# Side-chain changes in a minibinder against MsrA

The surface covered by this 91-residue helical minibinder ran across several helices and loops of peptide methionine sulfoxide reductase MsrA, an enzyme that repairs oxidized methionine. It combined nonpolar patches with lysines, arginines and acidic residues. All the structures and binding effects described here were computed, and none was measured.

Target sequence: METETNAREVATFGGGCFWCTEAVFKELRGVEKVESGYAGGTVPDPSYEAVCSGRTGHAEVVQVTYDPSVVSYRDLLEVFFATHDPTTLNRQGADVGTQYRSTVLYRDEAQRRVAEEVIAELQRDGAFRDPVVTTLEPLDRFYAAERYHQDYYARNGRQPYCQVVIAPKLAKFRQKFATLRA

Starting binder, the first lead: SEEDEEQEEMEEEIRRNFEEYYRALQRGDRERMERVARRMRRRGLGRYALYFRLMLPGMTREEFMRVLEEALNAFRIDMGMERIPRIRRRR

Folding the sequences together gives this model.
């Protein structure tokens, strides 16, 4: 048997602009790597420009590598749904296009079932005013985004977008999820 | 519902303040711009007034609408987070 099957696990989420999503997940305890990229479409090795055309079927996503003994897949989903709007079909705020869709790309049946349960709970409990439209898609391949996109908030925190859009989101996340932070 | 109606009222208030700020910006009316931001802070909407930092003199209507939609998206996320008792973390 090849090695460490469950020592580290991988989860893949699309919640709009991956700069925002990356910044949030990098602050979670038990998360070892967050990589921005593309998944869910049919075009191999897409460029950022190709994905922006809306013709590749890819979403902007983050791939989260985590220690399941420290943070659970369910915890990751709770953070995911609390930090973006999952009710706007093929859009996140001002970002319109299938590349900005709310999506969970599951690796296996266990992930799919947990994601279904969380979505059902959110809908039942009236967490959002509009229906949750997050798609559940099987993960085929993850394609890493260009190096420029990785660690964007850490490298560019002084730019207006980071100060106005990302930093306030992180502040809210830190307040709400204090027990899950690194 | 009552929560949905309250959210709709708050969204409309955000839209009105953003529209007033945008028109003041186009006229160079700095006093009005500051008054709008102060009013939003008094109403507990100061977080969304931060988005005024993305607005520049001479920006197009389309650019303004993108900034407004970003602020409304932030508001909707905040409301969703506050409505989820099971997902809401202690503290």
């Amino acid at each position: 048997m090849e090695t460490e099957t469950n020592a580290r696990e991988v989860a893949t989420f699309g919640g709009g602009c991956f700069w925002c999503t990356e910044a949030v997940f990098k602050e979670l305890r038990g998360v070892e790597k967050v990589e921005s990229g593309y998944a869910g479409g049919t075009v191999p090795d897409p460029s950022y420009e190709a994905v922006c055309s809306g013709r590749t079927g890819h979403a902007e996503v983050v791939q989260v590598t985590y220690d399941p003994s420290v943070v659970s897949y369910r915890d990751l989903l709770e953070v995911f749904f609390a930090t973006h709007d999952p009710t706007t079909l093929n859009r996140q705020g001002a970002d319109v296009g299938t590349q900005y869709r709310s999506t969970v790309l599951y690796r296996d049946e266990a992930q799919r079932r947990v994601a279904e349960e969380v979505i059902a709970e959110l809908q039942r409990d009236g967490a959002f005013r509009d229906p949750v439209v997050t798609t559940l898609e099987p993960l085929d391949r993850f394609y890493a985004a260009e190096r420029y996109h990785q660690d964007y908030y850490a490298r560019n925190g002084r730019q207006p977008y980071c100060q106005v859009v990302i930093a306030p989101k992180l502040a809210k996340f830190r307040q709400k999820f204090a027990t899950l932070r690194a | 519902s009552e929560e949905d109606e309250e959210q709709e009222e708050m969204e409309e208030e955000i839209r009105r303040n953003f529209e007033e700020y945008y028109r003041a910006l186009q006229r160079g009316d700095r006093e009005r711009m500051e008054r709008v931001a102060r009013r939003m802070r008094r109403r507990g909407l100061g977080r969304y007034a931060l988005y005024f930092r993305l607005m520049l003199p001479g920006m197009t209507r389309e650019e303004f609408m993108r900034v407004l939609e970003e602020a409304l998206n932030a508001f909707r996320i905040d409301m969703g987070m506050e409505r989820i008792p099971r997902i809401r973390r202690r503290r």

Round 1. Arg53Leu/Asp78Val replaced two charged binder residues: Arg53 in helix 3, which lay against target Val164, and Asp78 in helix 4, which met target Lys172. The pair was strongly disfavored by the calculation. No reliable bound structure emerged, so the loss could not be traced to either change.

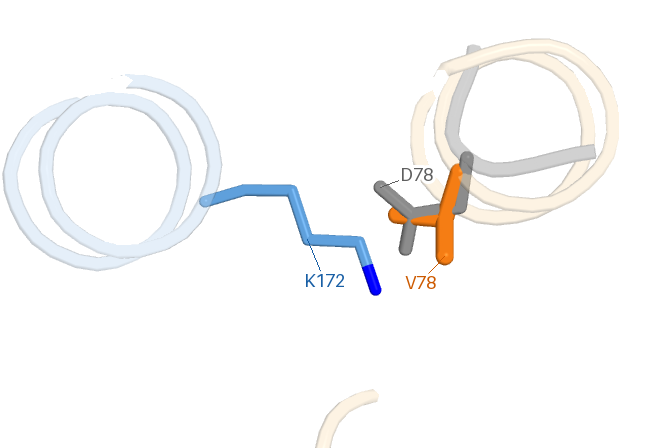
Asp78Val is laid onto the earlier pose beside target Lys172, with the old side chain gray, the new one orange and the target blue. The close-ups each come from a single predicted structure, whose polar contacts are dashed; the discussion ignores those that don't recur across predictions.

Round 2. Tyr51Phe/Met81Val altered binder Tyr51, which rested on target Val164 and Val165, and binder Met81, which touched target Ala82, Lys172 and Lys176. This was computed to be highly unfavorable, and the binder could not be placed with confidence. Valine may have lacked methionine's reach, but its effect was not isolated.

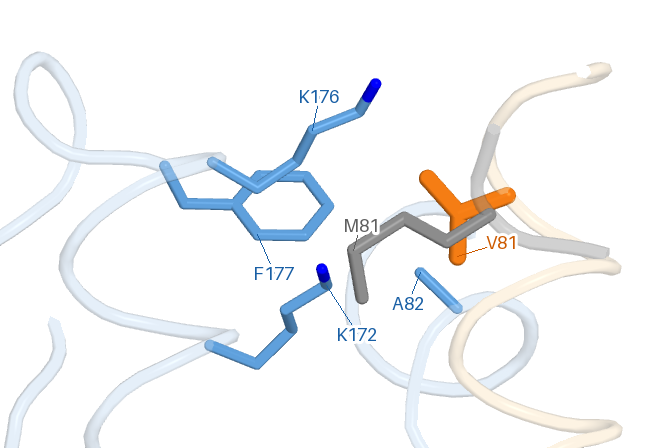
Met81Val is overlaid on the earlier pose near target Ala82, Lys172, Lys176 and Phe177.

Round 3. Tyr51Phe alone removed the hydroxyl from the binder ring lying on target Val164 and Val165. The calculation strongly disfavored it and gave no dependable pose. This change could thus have sufficed for the previous loss, although the tyrosine's contacts did not explain why its hydroxyl mattered.

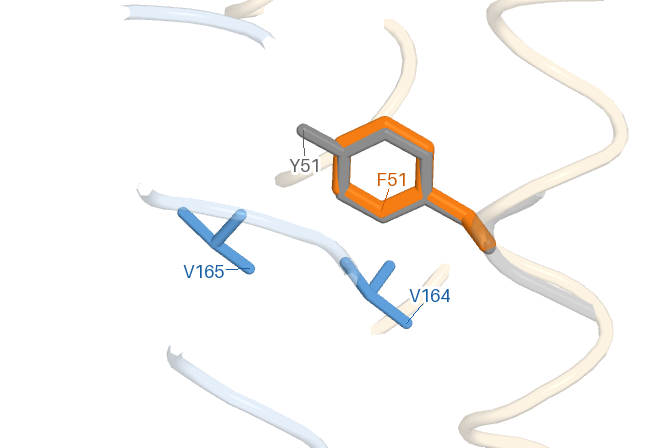
Tyr51Phe is shown on the earlier pose with target Val164 and Val165.

Round 4. Glu11Asp shortened an acidic side chain in binder helix 1 that only grazed target Arg129. The result was computed to be very unfavorable, with no trustworthy placement. So faint a contact offered little explanation.

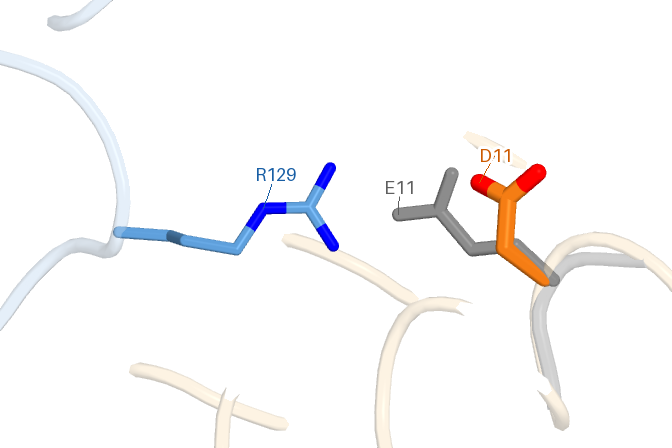
Glu11Asp is set on the earlier pose beside target Arg129.

Round 5. Tyr51Met/Ile87Asp exchanged the binder ring over target Val164 and Val165 for a flexible chain, and put a charge where binder Ile87 brushed target Glu78 and Phe177. The combination was heavily disfavored by the calculation, and its contacts could not be established. Losing the tyrosine, bringing an acid near Glu78, or both may have been responsible.

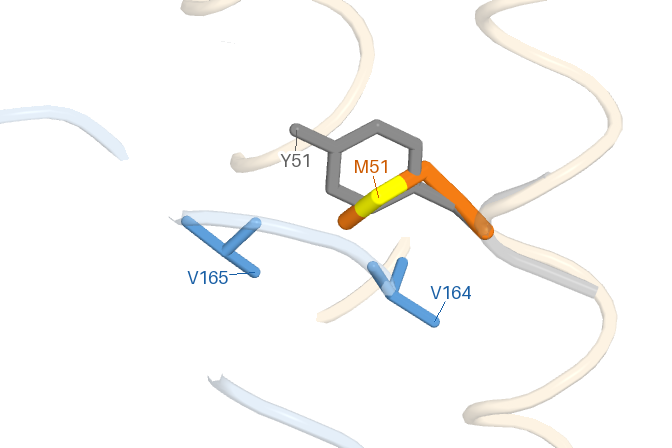
Tyr51Met is overlaid on the earlier pose at target Val164 and Val165.

Round 6. Ile77Tyr/Gly80Met enlarged two residues in binder helix 4. Ile77 had sat against target Thr83, His84 and Asp85, while Gly80 scarcely reached target Ala127 and Phe128. The calculation disfavored the pair. Tyr77 touched target Ala82, Thr83, Lys169 and Lys172, hydrogen-bonding to the Lys169 backbone, and Met80 reached target Ala82 and Phe128. Leaving His84 and Asp85 may have cost more than these contacts returned, though neither change was tested alone.

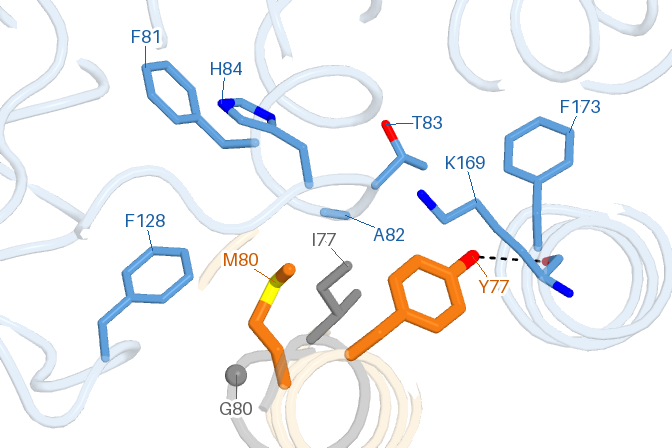
Ile77Tyr/Gly80Met is shown among target Ala82, Thr83, His84, Phe128 and Lys169.

Round 7. Arg83Phe put an aromatic ring in binder helix 4, where arginine had leaned on target Ala127. It was computed to be highly unfavorable. With no credible pose to inspect, a need for arginine's charge or flexibility remained a guess.

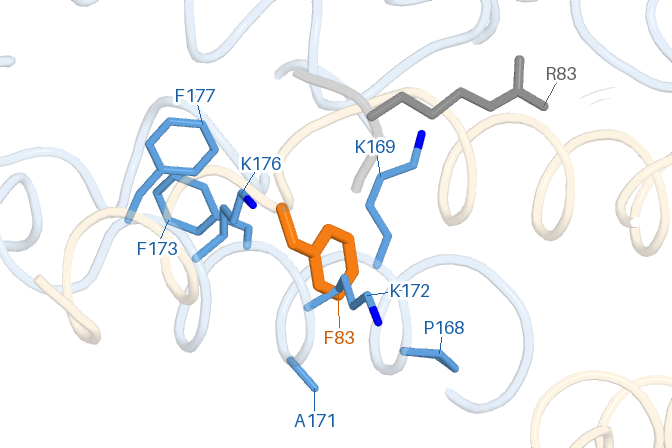
Arg83Phe is laid onto the earlier pose, with target Lys172, Phe173, Lys176 and Phe177 drawn.

Round 8. Arg83Ala cut the same binder side chain, next to target Ala127, down to a methyl group. The calculation strongly disfavored this too, leaving the placement uncertain. Since both large and small nonpolar replacements lost, the position seemed to prefer a long, charged side chain.

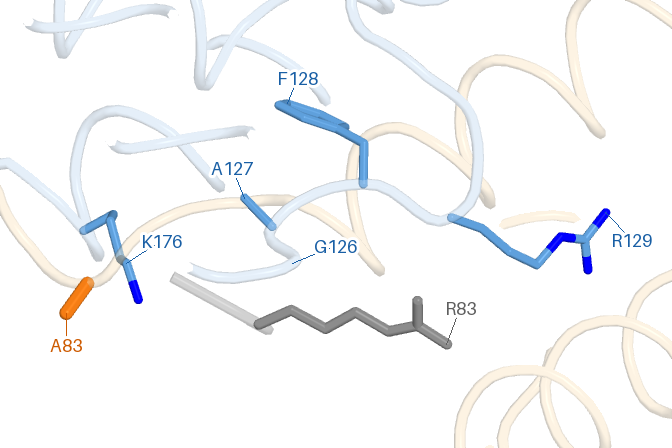
Arg83Ala is shown on the earlier pose near target Gly126, Ala127, Phe128 and Arg129.

Round 9. Met81Asp/Arg91His changed the binder methionine lying against target Ala82, Lys172 and Lys176, along with the binder's last residue, which had no steady partner. The pair was computed to be very unfavorable and yielded no reliable complex. Despite the nearby lysines, a short acid was probably a poor substitute for methionine's nonpolar packing, although the histidine could have contributed.

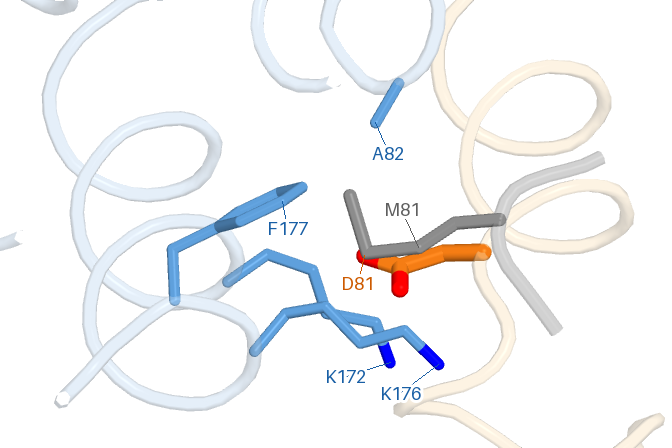
Met81Asp is set on the earlier pose among target Ala82, Lys172, Lys176 and Phe177.

Round 10. Gly80Ile added a branched side chain where binder helix 4 had only skimmed target Ala127 and Phe128. It was strongly favored by the calculation, and this variant became the current lead. Ile80 settled against target Ala82 and Phe128. Nearby, binder Ile77 traded target Asp85 for Lys169, and binder Met81 traded packing on target Lys176 for Phe173. Isoleucine likely filled a nonpolar gap, and replacing glycine may also have steadied the helix.

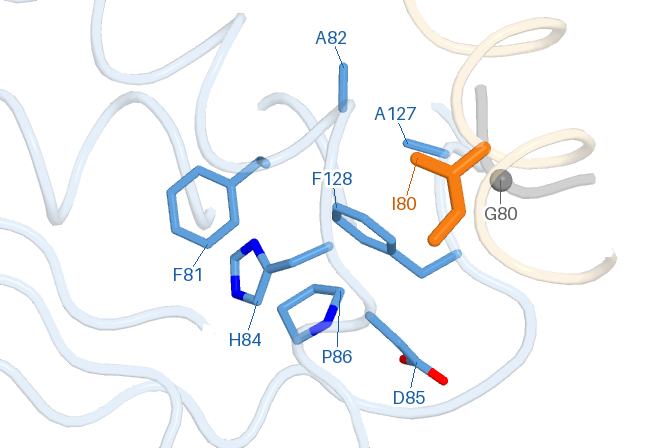
Gly80Ile is shown with target Phe81, Ala82, Asp85, Ala127 and Phe128.

Round 11. Ile77Tyr/Ile84Leu was made on the current lead, whose Ile77 touched target Thr83, His84 and Lys169, and whose Ile84 touched target Phe81, Ala82, Leu122 and Ala127. The calculation heavily disfavored it. Tyr77 again hydrogen-bonded to the target Lys169 backbone and left His84, while Leu84 lost target Phe81. Both variants carrying Tyr77 had now lost, suggesting that isoleucine fitted better, though each included another change.

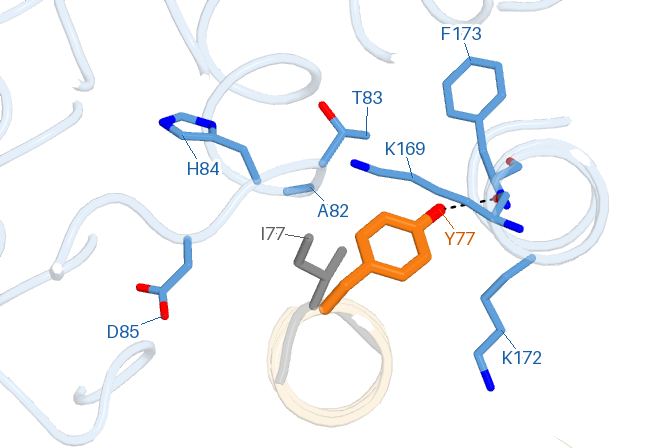
Ile77Tyr is shown beside target Thr83, His84, Asp85, Lys169 and Lys172.

Round 12. Asp4Leu/Pro85Ala changed binder Asp4, in helix 1 against target Arg129, and binder Pro85, in helix 4 against target Phe177. The pair was computed to be favorable, and both joined Ile80 in the current lead. Leu4 stayed on Arg129, and Ala85 met target Lys176 as well as Phe177. Binder Ile80 gained target Asp85, although binder Arg83 lost a hydrogen bond to the target Gly126 backbone. Removing a proline may have let the helix sit more comfortably, but the credit could not be divided.

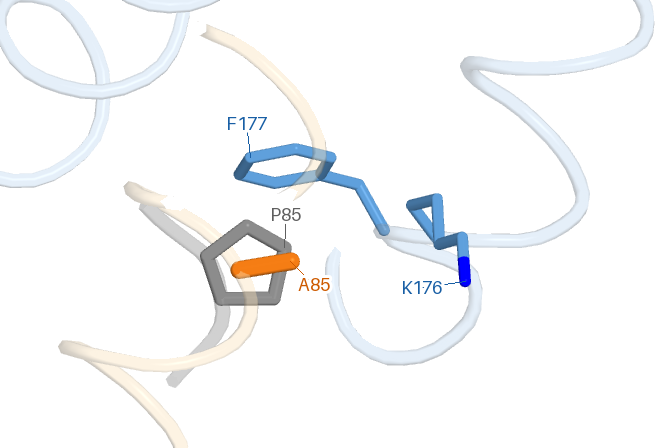
Pro85Ala is shown next to target Lys176 and Phe177.

Round 13. Ile87Lys placed a positive charge where the binder touched target Asp125 and Ala127. The calculation was essentially indifferent, and the current lead stood. Lys87 kept contact with Asp125, without a salt bridge, and lost Ala127, whose backbone gained a hydrogen bond from binder Arg83. Small gains and losses may have cancelled.

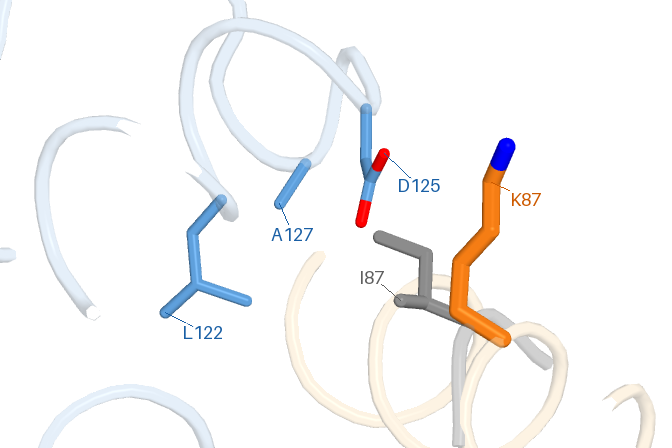
Ile87Lys is shown near target Leu122, Asp125 and Ala127.

Round 14. Arg47Glu/Ile84Trp reversed a binder charge beside target Pro168 and enlarged the isoleucine nestled among target Phe81, Ala82, Leu122, Ala127 and Phe128. This was computed to be unfavorable. Binder Glu47 and Asp78 both formed salt bridges with target Lys172. Trp84 reached target Glu78 and Phe177 but gave up Phe81, Ala127 and Phe128. The ring was plausibly too bulky for isoleucine's niche, though the charge reversal may have shared the blame.

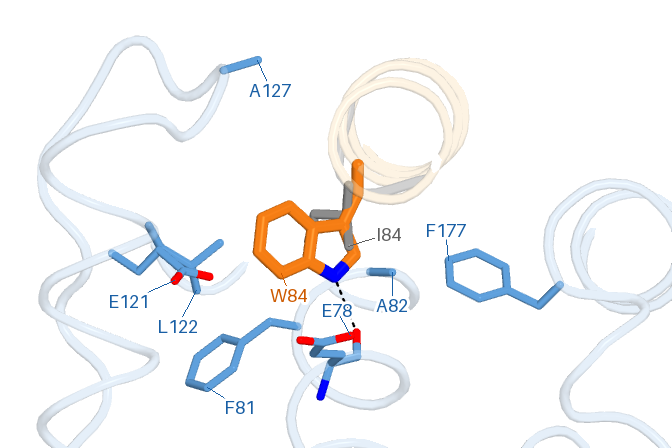
Ile84Trp is shown among target Glu78, Phe81, Ala82, Leu122, Ala127 and Phe177.

Round 15. Asn73Ser/Met81Lys shortened binder Asn73, which hydrogen-bonded to target Gln92 and touched Gly93, and replaced binder Met81, which lay among target Ala82, Lys172, Phe173, Lys176 and Phe177. The pair was strongly disfavored by the calculation, with no dependable pose. Serine may have fallen short of Gln92, and the new lysine may have been repelled by the target's own.

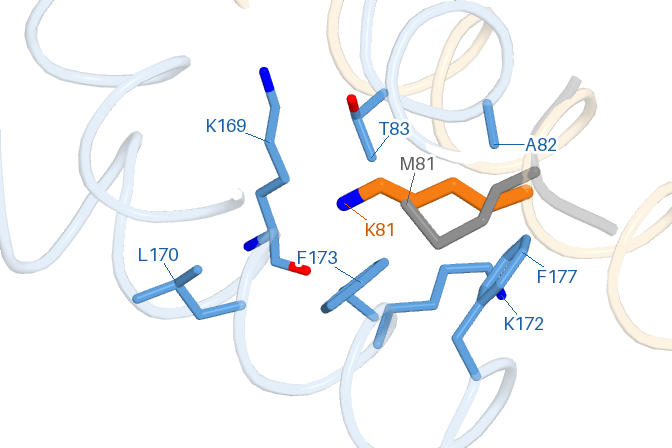
Met81Lys is laid onto the earlier pose near target Ala82, Lys172, Phe173 and Phe177.

The best design overall came from round 12. It carried Asp4Leu/Gly80Ile/Pro85Ala, had a confidently predicted interface, and was strongly favored by the calculation over the start.

Final sequence: SEELEEQEEMEEEIRRNFEEYYRALQRGDRERMERVARRMRRRGLGRYALYFRLMLPGMTREEFMRVLEEALNAFRIDMIMERIARIRRRR

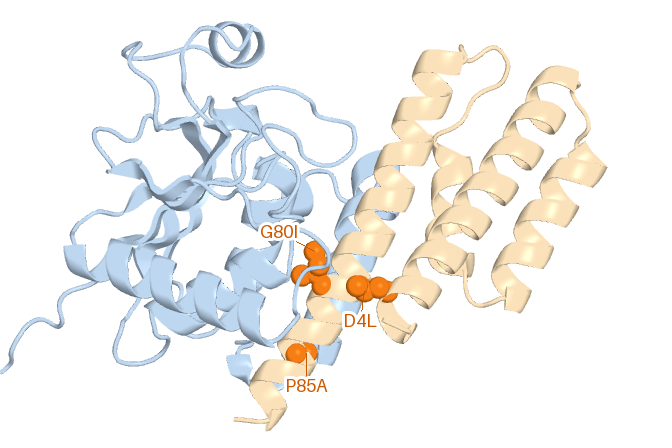
The whole final complex is shown with the target pale blue, the binder pale orange and the Asp4Leu/Gly80Ile/Pro85Ala side chains as orange spheres.

What the predictions favored against this target was a nonpolar face on binder helix 4, formed by Ile77, Ile80, Met81 and Ile84, covering the region around target Ala82 and its neighboring phenylalanines. Isoleucine at binder position 80 had the clearest support, while alanine at 85 and leucine at 4 were favored as a pair. Around that core, single changes argued for keeping binder Tyr51 on target Val164 and Val165, binder Arg83 by target Ala127, and binder Glu11, which formed a salt bridge with target Arg129 in the final model. Binder Asn73 supplied a hydrogen bond to target Gln92, and binder position 87 tolerated lysine.

On the less certain evidence of paired changes, the predictions argued against large aromatic rings at binder positions 77 and 84, short or charged residues at 81, and making 53 and 78 both nonpolar. Extra hydrogen bonds and salt bridges did not ensure better predicted binding when existing packing was lost along the way.